Side-chain replacements in a nanobody modelled against a bacterial acyl carrier protein

A proline lies at the heart of the site considered here, with aliphatic side chains beside it and several glutamates and an arginine nearby. The target is a bacterial acyl carrier protein, and the binder is a nanobody. All structures are computed, and every effect on binding reflects a calculation on the interface rather than an experiment.

The target sequence is: MKEYIPKIRAFIFENFLFDAEEDSLQNESSFLEQGIIDSTGVLELVEWLEEEFSITVDDDELIPENLDSVLLLSAYIDRKKQA

The starting nanobody is: QVQLVESGGGLVQPGGSLRLSCAASGFDPSRLTILLMGWFRQAPGQGLEAVAAIVVNDGSTYYADSVKGRFTISRDNSKNTLYLQMNSLRAEDTAVYYCAARVSSRDSPWNIESYWGQGTLVTVSS

Predicted complex (target, then binder):
């Protein structure tokens, strides 16, 4: 499993899941379906990804397949860093 | 109509193996995109636990620590079938196992829905 998951989880809990218990977020859980992140929050997430991981999120990569859960984000970051 | 149907559960002795299958049907690729597929389980009196997942886009896999090294998730893209190979089974693996899919609608790409199977029982007992 990639080392990105703890950083992603910390960001989500700090910015979107205030005072929540660690087990309240499964790595597979949809941010959008569960209402954890809305459309404005997606932009904040992308800004954080670019800065934290030194990657560029292209316009055509701004899709739920890359962004909608801790697991999807971790896989996306891994793909961007190995490119 | 989107449906996930699990099979392959049953009674097995400790140390044994089972292979679960999840057949996905009713997915119209012109309308829906599957983001993530996975297996969840619920033991008697317990909450739902994520067991394993596969990212459909690139095939990346993730496992709960409790099953790492014993279980293997895989997907047959041509048949839209998800598998869970369970080896070295233990009594604590006894649970109802559910297949799940996270799906995006092409009409509203940011509207995410989850689909769940009805579950298949795995009993690990002497």
């Amino acid at each position: 499993m990639k080392e990105y998951i703890p950083k992603i989880r910390a960001f989500i809990f700090e910015n979107f899941l205030f005072d929540a218990e660690e087990d309240s977020l499964q790595n597979e859980s949809s941010f959008l379906e569960q209402g954890i992140i809305d459309s404005t929050g997606v932009l904040e997430l992308v800004e954080w990804l670019e800065e934290e991981f030194s990657i560029t999120v292209d316009d055509d990569e701004l899709i739920p397949e890359n962004l909608d859960s801790v697991l999807l984000l971790s896989a996306y970051i891994d793909r961007k860093k190995q490119a | 109509q989107v449906q996930l149907v699990e099979s392959g559960g049953g009674l097995v002795q400790p140390g044994g193996s089972l292979r679960l299958s999840c057949a996905a049907s009713g997915f119209d690729p012109s309308r829906l995109t599957i983001l993530l597929m996975g297996w969840f389980r619920q033991a008697p009196g317990q909450g739902l636990e994520a067991v394993a997942a596969i990212v459909v886009n690139d095939g990346s896999t993730y496992y709960a620590d409790s099953v790492k090294g014993r279980f293997t998730i895989s997907r047959d893209n041509s048949k839209n079938t998800l598998y869970l190979q369970m080896n070295s089974l233990r009594a604590e693996d006894t649970a109802v196992y559910y297949c799940a899919a996270r799906v995006s609608s092409r009409d509203s790409p940011w509207n995410i829905e989850s689909y769940w199977g009805q579950g298949t029982l795995v009993t690990v007992s002497s």

Residues are numbered sequentially along each chain, without an antibody numbering scheme. Each round alters the template, the best design so far, which is initially the starting nanobody.

Round 1 makes the replacement I112V in CDR3, where the isoleucine rests against target S30, L32, E33, P64 and D68. The predicted binding is about the same, and the template stands. Valine keeps target L32, P64 and D68 while binder R102 picks up target S30, so the missing methyl group seems dispensable.

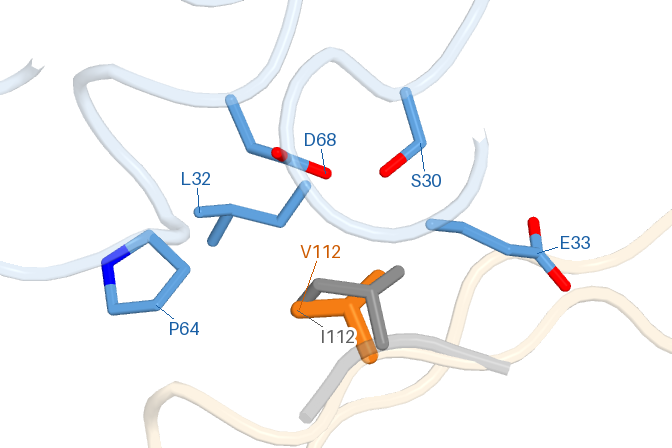
I112V is shown with the old side chain in gray, the new one in orange, and target S30, L32, E33, P64 and D68 in blue. In every panel, a dashed line is a polar contact in that particular model; the description keeps to bonds found in a majority of the models.

Round 2 tests Y62L in CDR2, whose tyrosine touches target M1, I5 and L71 and hydrogen-bonds to the backbone of L71 and A75. The computed verdict is a loss. The variant has no reliable pose, so the cause cannot be traced to particular contacts.

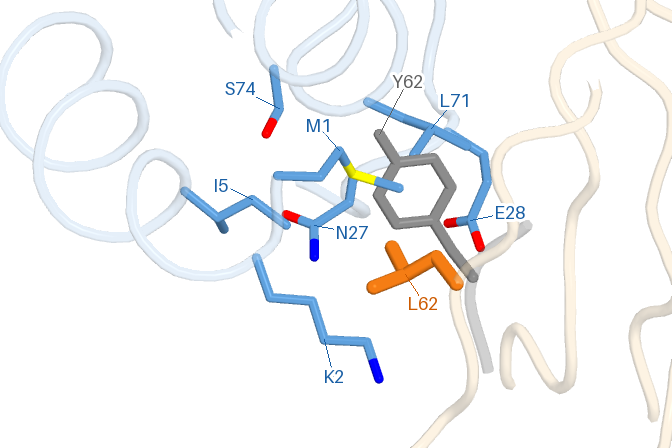
Y62L is shown near target M1, I5 and L71.

Round 3 brings T61M to a CDR2 position that only grazes target M1. Introduced into this binder, it is predicted to be neutral and is not retained. Methionine likewise only grazes that residue, suggesting that the position contributes little.

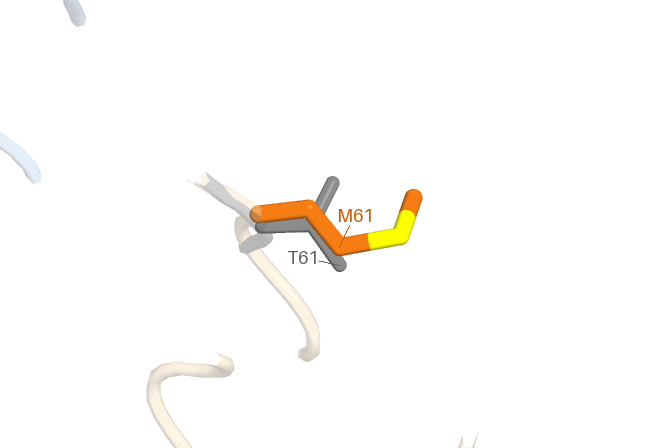
T61M is shown with no target residue near enough to draw.

Round 4 tries I112N, at the isoleucine lying against target S30, L32, E33, P64 and D68. The variant shows a loss in predicted affinity. It cannot be placed with confidence, and a polar amide is plausibly a poor partner for the target's leucine and proline.

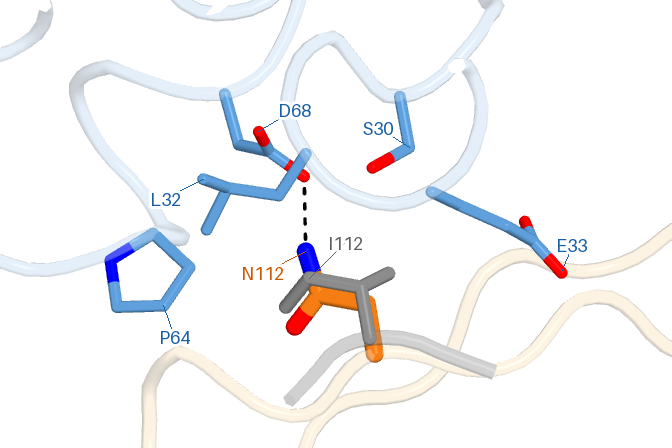
I112N is shown among target S30, L32, E33, P64 and D68.

Round 5 makes R102Q in CDR3, where arginine hydrogen-bonds to the backbone of target E28. With this replacement, the binder is expected to hold the target more firmly, and the variant becomes the template. Glutamine preserves the bond, while binder L36 loses contact with target L72. A shorter, neutral side chain may cost less to immobilize and strip of water, although the contacts alone do not explain the gain.

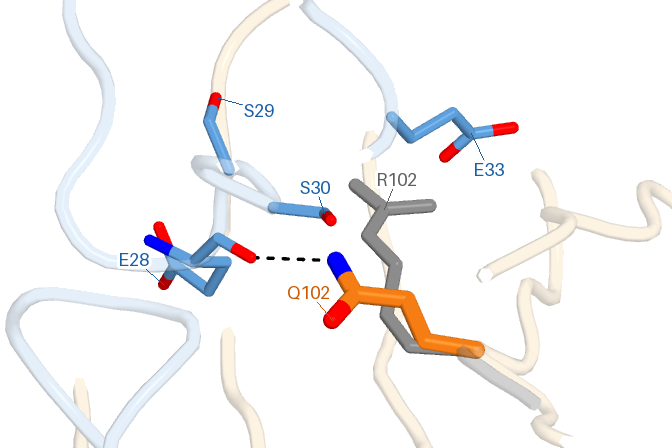
R102Q is shown beside target E28, S29, S30 and E33.

Round 6 introduces N57I in CDR2, where asparagine brushes target N66 and R79. The replacement is predicted to improve binding greatly and is carried forward. Isoleucine lightly touches target I63 and E65 as well as the original pair, and binder S60 now meets target M1. A nonpolar side chain may suit this margin better, but such faint contacts hardly account for so large an effect.

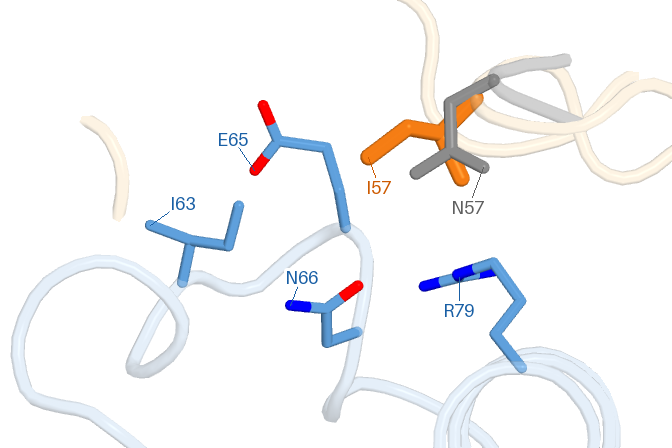
N57I is shown near target I63, E65, N66 and R79.

Round 7 tests I112Y, at an isoleucine that now contacts target L32, E33 and P64. The computed verdict is a large loss. No dependable pose emerges, possibly because the phenol ring is too bulky for a space that accepts isoleucine or valine.

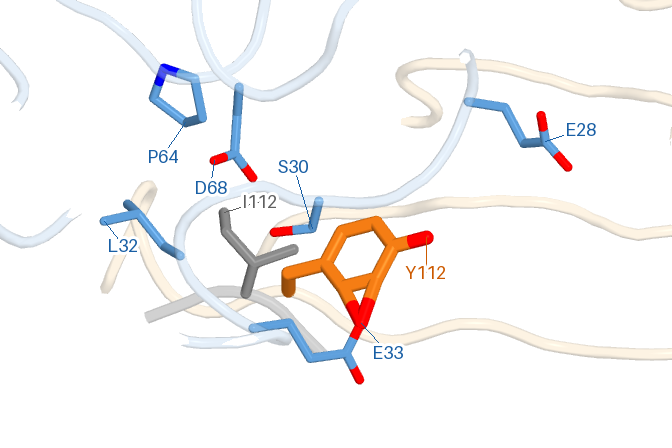
I112Y is shown with target L32, E33, P64 and D68.

Round 8 repeats I112V on the current template, again at the contact with target L32, E33 and P64. In this binder too, the change is modelled as neutral, and isoleucine stays. Valine retains only target L32, which suggests that this hydrophobic contact is the useful part of the position.

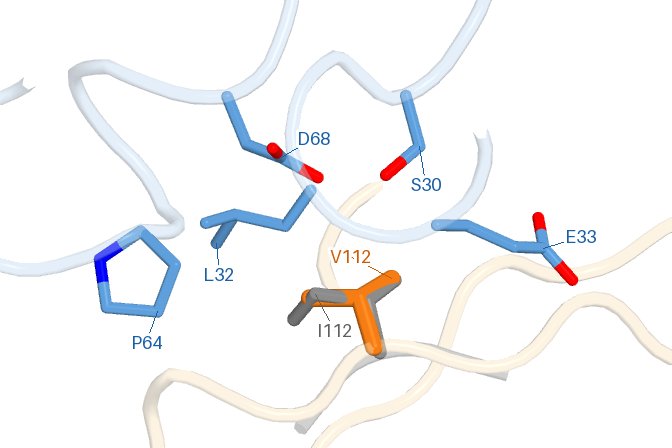
I112V is shown among target S30, L32, E33, P64 and D68.

Round 9 revisits Y62L, with the tyrosine now touching target M1 and L71 and still bonded to the backbone of L71 and A75. Predicted affinity is on a par with the template, which is unchanged. Leucine meets target K2, I5, N27 and L71, while binder V55 gains target L71 and binder F40 loses target E28. The tyrosine's hydrogen bonds appear unnecessary here, and the contrast with round 2 shows that an outcome can depend on the surrounding sequence.

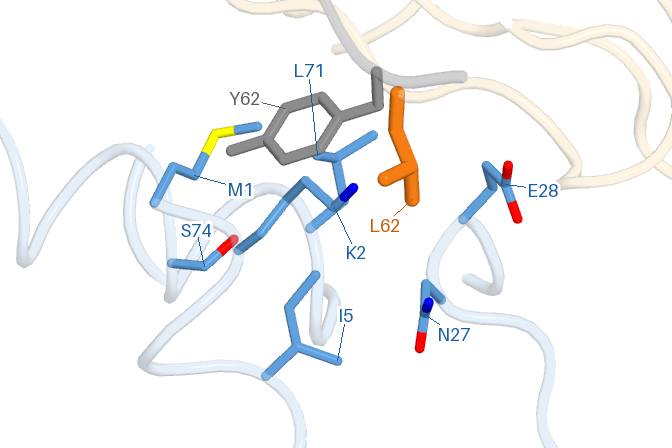
Y62L is shown with target M1, K2, I5, N27 and L71.

Round 10 makes D58W in CDR2, where aspartate lies against target R79 and forms a salt bridge with it. With tryptophan, the binder is expected to hold the target far less firmly. Its placement is uncertain, and both the lost charge pair and the added bulk are plausible causes.

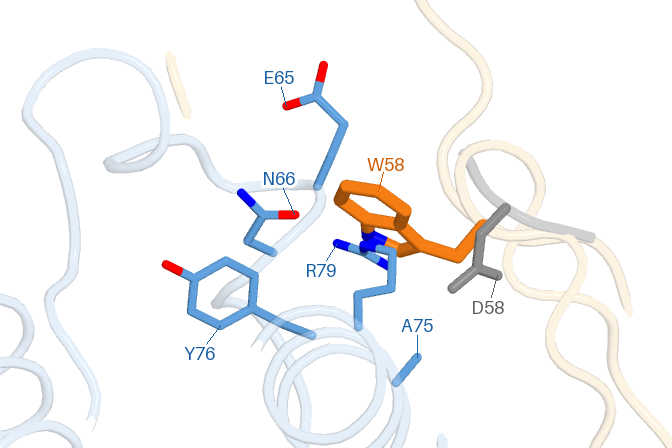
D58W is laid onto the template's pose, near target N66, Y76 and R79.

Round 11 combines A53M, Y62F and I112V. Binder A53 scarcely reaches target E28 and L71, the tyrosine has the contacts it had entering round 9, and the isoleucine touches target L32, E33 and P64. Together the replacements are predicted to improve binding, and all three enter the template. Methionine settles against target E28 and L71, phenylalanine keeps M1 and L71 without the hydrogen bonds, and valine keeps L32. Binder L35 also gains target D68. Filling the space beside the former alanine is a plausible contribution, but no variant isolates it.

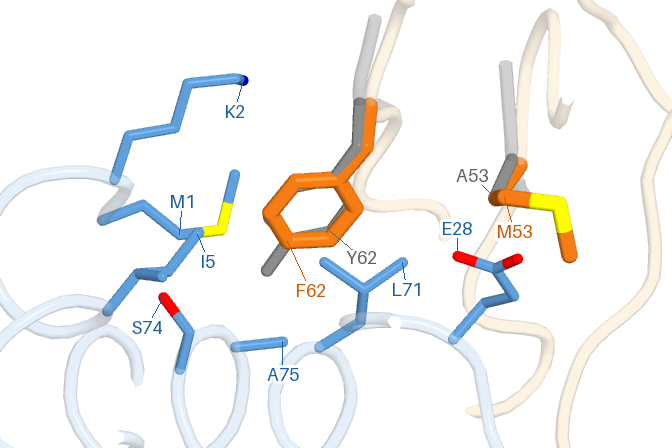
Y62F and A53M are shown with target M1, I5, E28 and L71.

Round 12 tests W110V in CDR3, whose indole spans target L32, V42, L62, I63 and P64. The verdict is a large predicted loss. The variant has no trustworthy pose, and valine is presumably too small to cover this broad hydrophobic patch.

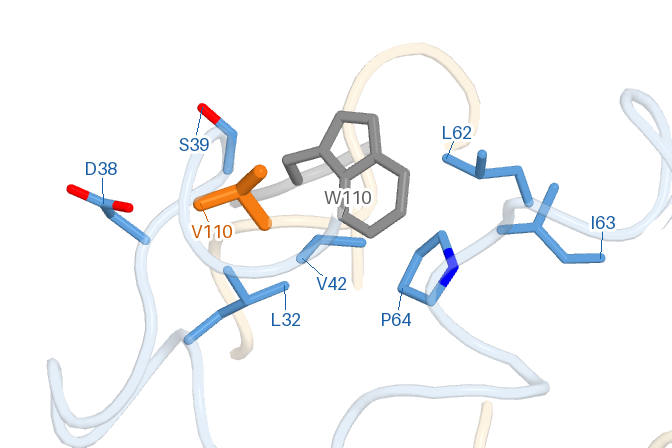
W110V is laid onto the template's pose, among target L32, V42, L62, I63 and P64.

Round 13 joins V55I with the reversions F62Y and V112I. Binder V55 contacts target L72 and A75, the phenylalanine contacts target M1 and L71, and binder V112 contacts target L32. Introduced together, they are a setback for modelled binding. Binder I55 trades target A75 for L71, and the tyrosine recovers no hydrogen bonds. Binder I112 regains target E33 and P64, while binder L35 loses target D68. The added bulk may disturb the fit, although no single replacement can be blamed.

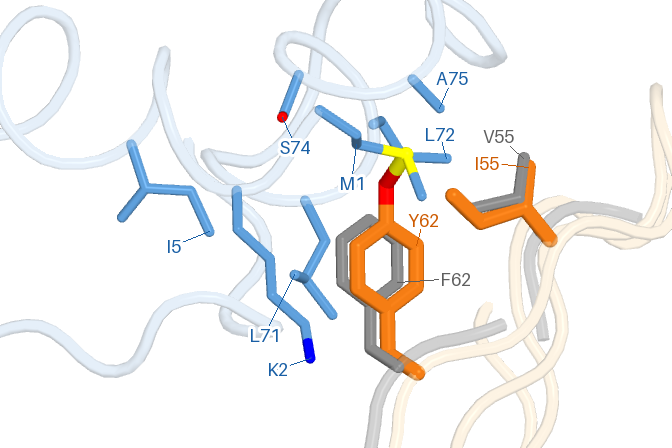
F62Y and V55I are shown with target M1, L71, L72 and A75.

Round 14 makes Q102Y, at the glutamine bonded to the backbone of target E28. The variant roughly matches the template in predicted affinity and is not adopted. Tyrosine gives up the bond and leans on target S30, so either packing compensates or the bond is worth little.

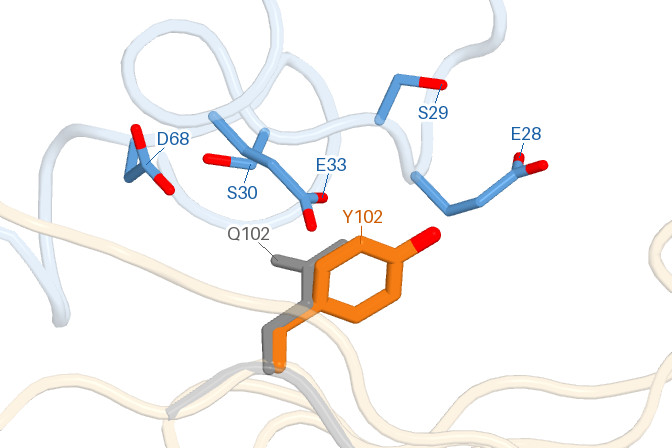
Q102Y is shown beside target E28, S29, S30 and E33.

Round 15 introduces L35T in CDR1, where leucine touches target P64, E65, D68 and L72. With threonine, the binder is expected to hold the target about as firmly, and leucine stays. Threonine keeps only target P64 and E65, while binder I57 closes on target E65. The two lost contacts therefore seem minor or readily offset.

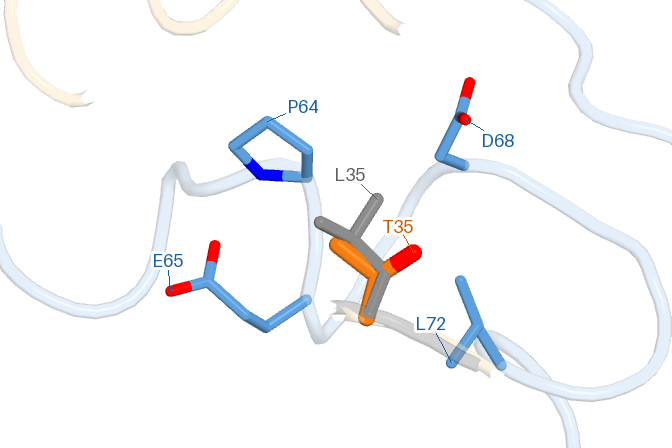
L35T is shown among target P64, E65, D68 and L72.

Round 16 combines D58S, W110F and V112I, at the salt bridge to target R79, the broad hydrophobic patch and the contact with target L32, respectively. The set is predicted to impair binding severely. Serine still touches and hydrogen-bonds to target R79 but has no charge, phenylalanine reaches only target L32, and isoleucine meets target L32 and P64. Binder L36 gains target L72, whereas binder L35 and P109 lose target D68 and P64, respectively. Poorer coverage of the patch and the missing salt bridge are likely causes, but their shares cannot be separated.

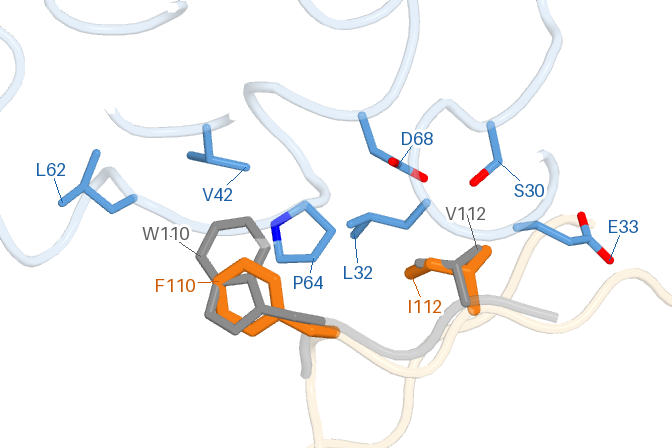
W110F and V112I are shown with target L32, V42, L62 and P64.

Round 17 tests F62Y, Q102H and V112I, whose old residues respectively engage target M1 and L71, the E28 backbone, and L32. The computed verdict is a loss. Tyrosine adds target K2 and a bond to the L71 backbone, histidine keeps the bond to target E28, and isoleucine adds target P64. These contacts do not explain the decline. Round 13 shares both reversions, hinting that binder F62 and V112 together suit this template better.

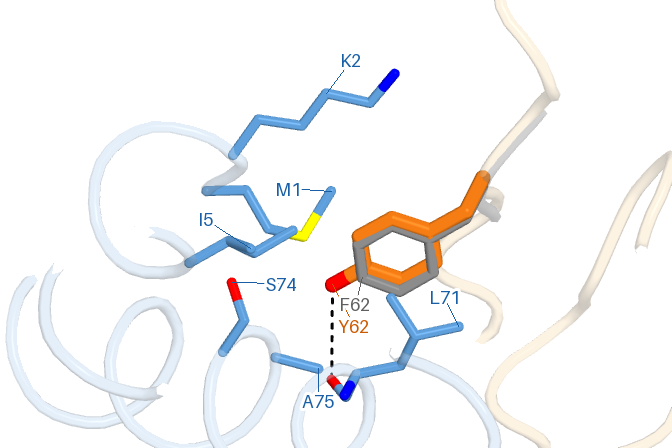
F62Y is shown near target M1, K2, I5 and L71.

Round 18 brings together L36G, V55W and W110F. The CDR1 leucine rests on target E28, the valine on target L72 and A75, and the tryptophan on the hydrophobic patch. In this binder, the combination is a major predicted setback. No pose is reliable enough to interpret, and a more flexible CDR1, crowding at binder position 55 and the smaller ring at 110 could each contribute.

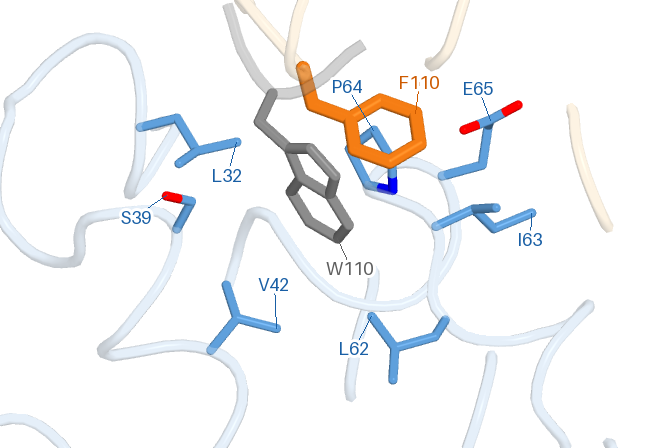
W110F is laid onto the template's pose, among target L32, V42, L62, I63 and P64.

Round 19 makes Q102K, S108D and V112I in CDR3. The glutamine bonds to the backbone of target E28, the serine has no lasting contact, and the valine touches target L32. The variant shows a large drop in predicted affinity. Lysine exchanges the backbone bond for contacts with target S29 and S30 and a salt bridge to E33, and aspartate finds no steady partner. Isoleucine spreads over target S30, L32, E33, P64 and D68, while binder L35 loses target D68. The richer contacts do not explain the result, though the cost of bringing new charges near the interface might.

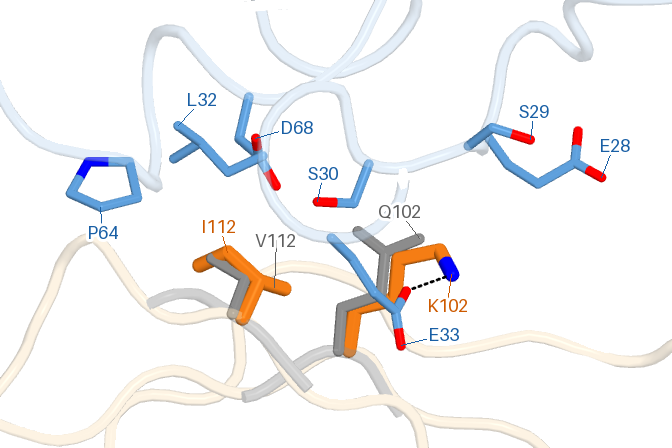
V112I and Q102K are shown with target S29, S30, L32, E33 and P64.

The best design overall is the template from round 11, which carries A53M, N57I, Y62F, R102Q and I112V. Its interface is modelled with confidence, and its predicted binding is far better than that of the starting nanobody.

Its sequence is: QVQLVESGGGLVQPGGSLRLSCAASGFDPSRLTILLMGWFRQAPGQGLEAVAMIVVIDGSTFYADSVKGRFTISRDNSKNTLYLQMNSLRAEDTAVYYCAAQVSSRDSPWNVESYWGQGTLVTVSS

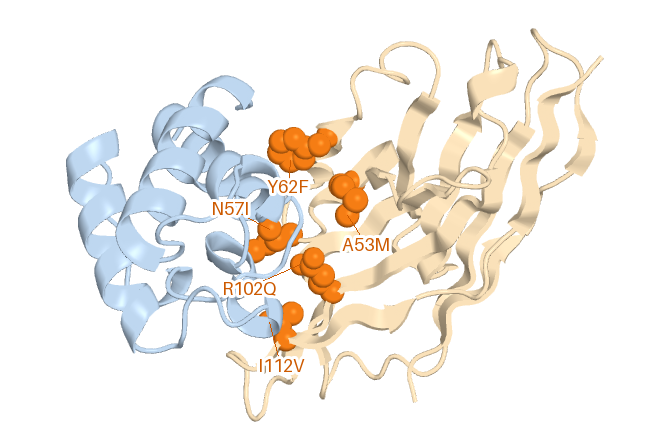
The whole final complex is shown with the target in pale blue, the binder in pale orange, and the side chains that differ from the start as orange spheres.

The predictions favor a binder with tryptophan at 110, covering target L32, V42, L62, I63 and P64, and aspartate at 58, paired with target R79. They favor a small aliphatic residue at 112 against target L32, isoleucine at 57, and an uncharged residue such as glutamine or tyrosine at 102. Around target M1, L71, L72 and A75, the preferred binder combination is the nonpolar set M53, V55 and F62. Binder S114 also hydrogen-bonds to target E33, although its importance is untested, and positions 35 and 61 each tolerate the one replacement tried.

The same predictions argue against shrinking binder W110, trading the charge of D58 for bulk, or placing asparagine or tyrosine at 112. More tentatively, they disfavor a positive charge at 102 and a larger side chain at 55. On this target, a close hydrophobic fit at a few positions appears to matter more than additional contacts or hydrogen bonds.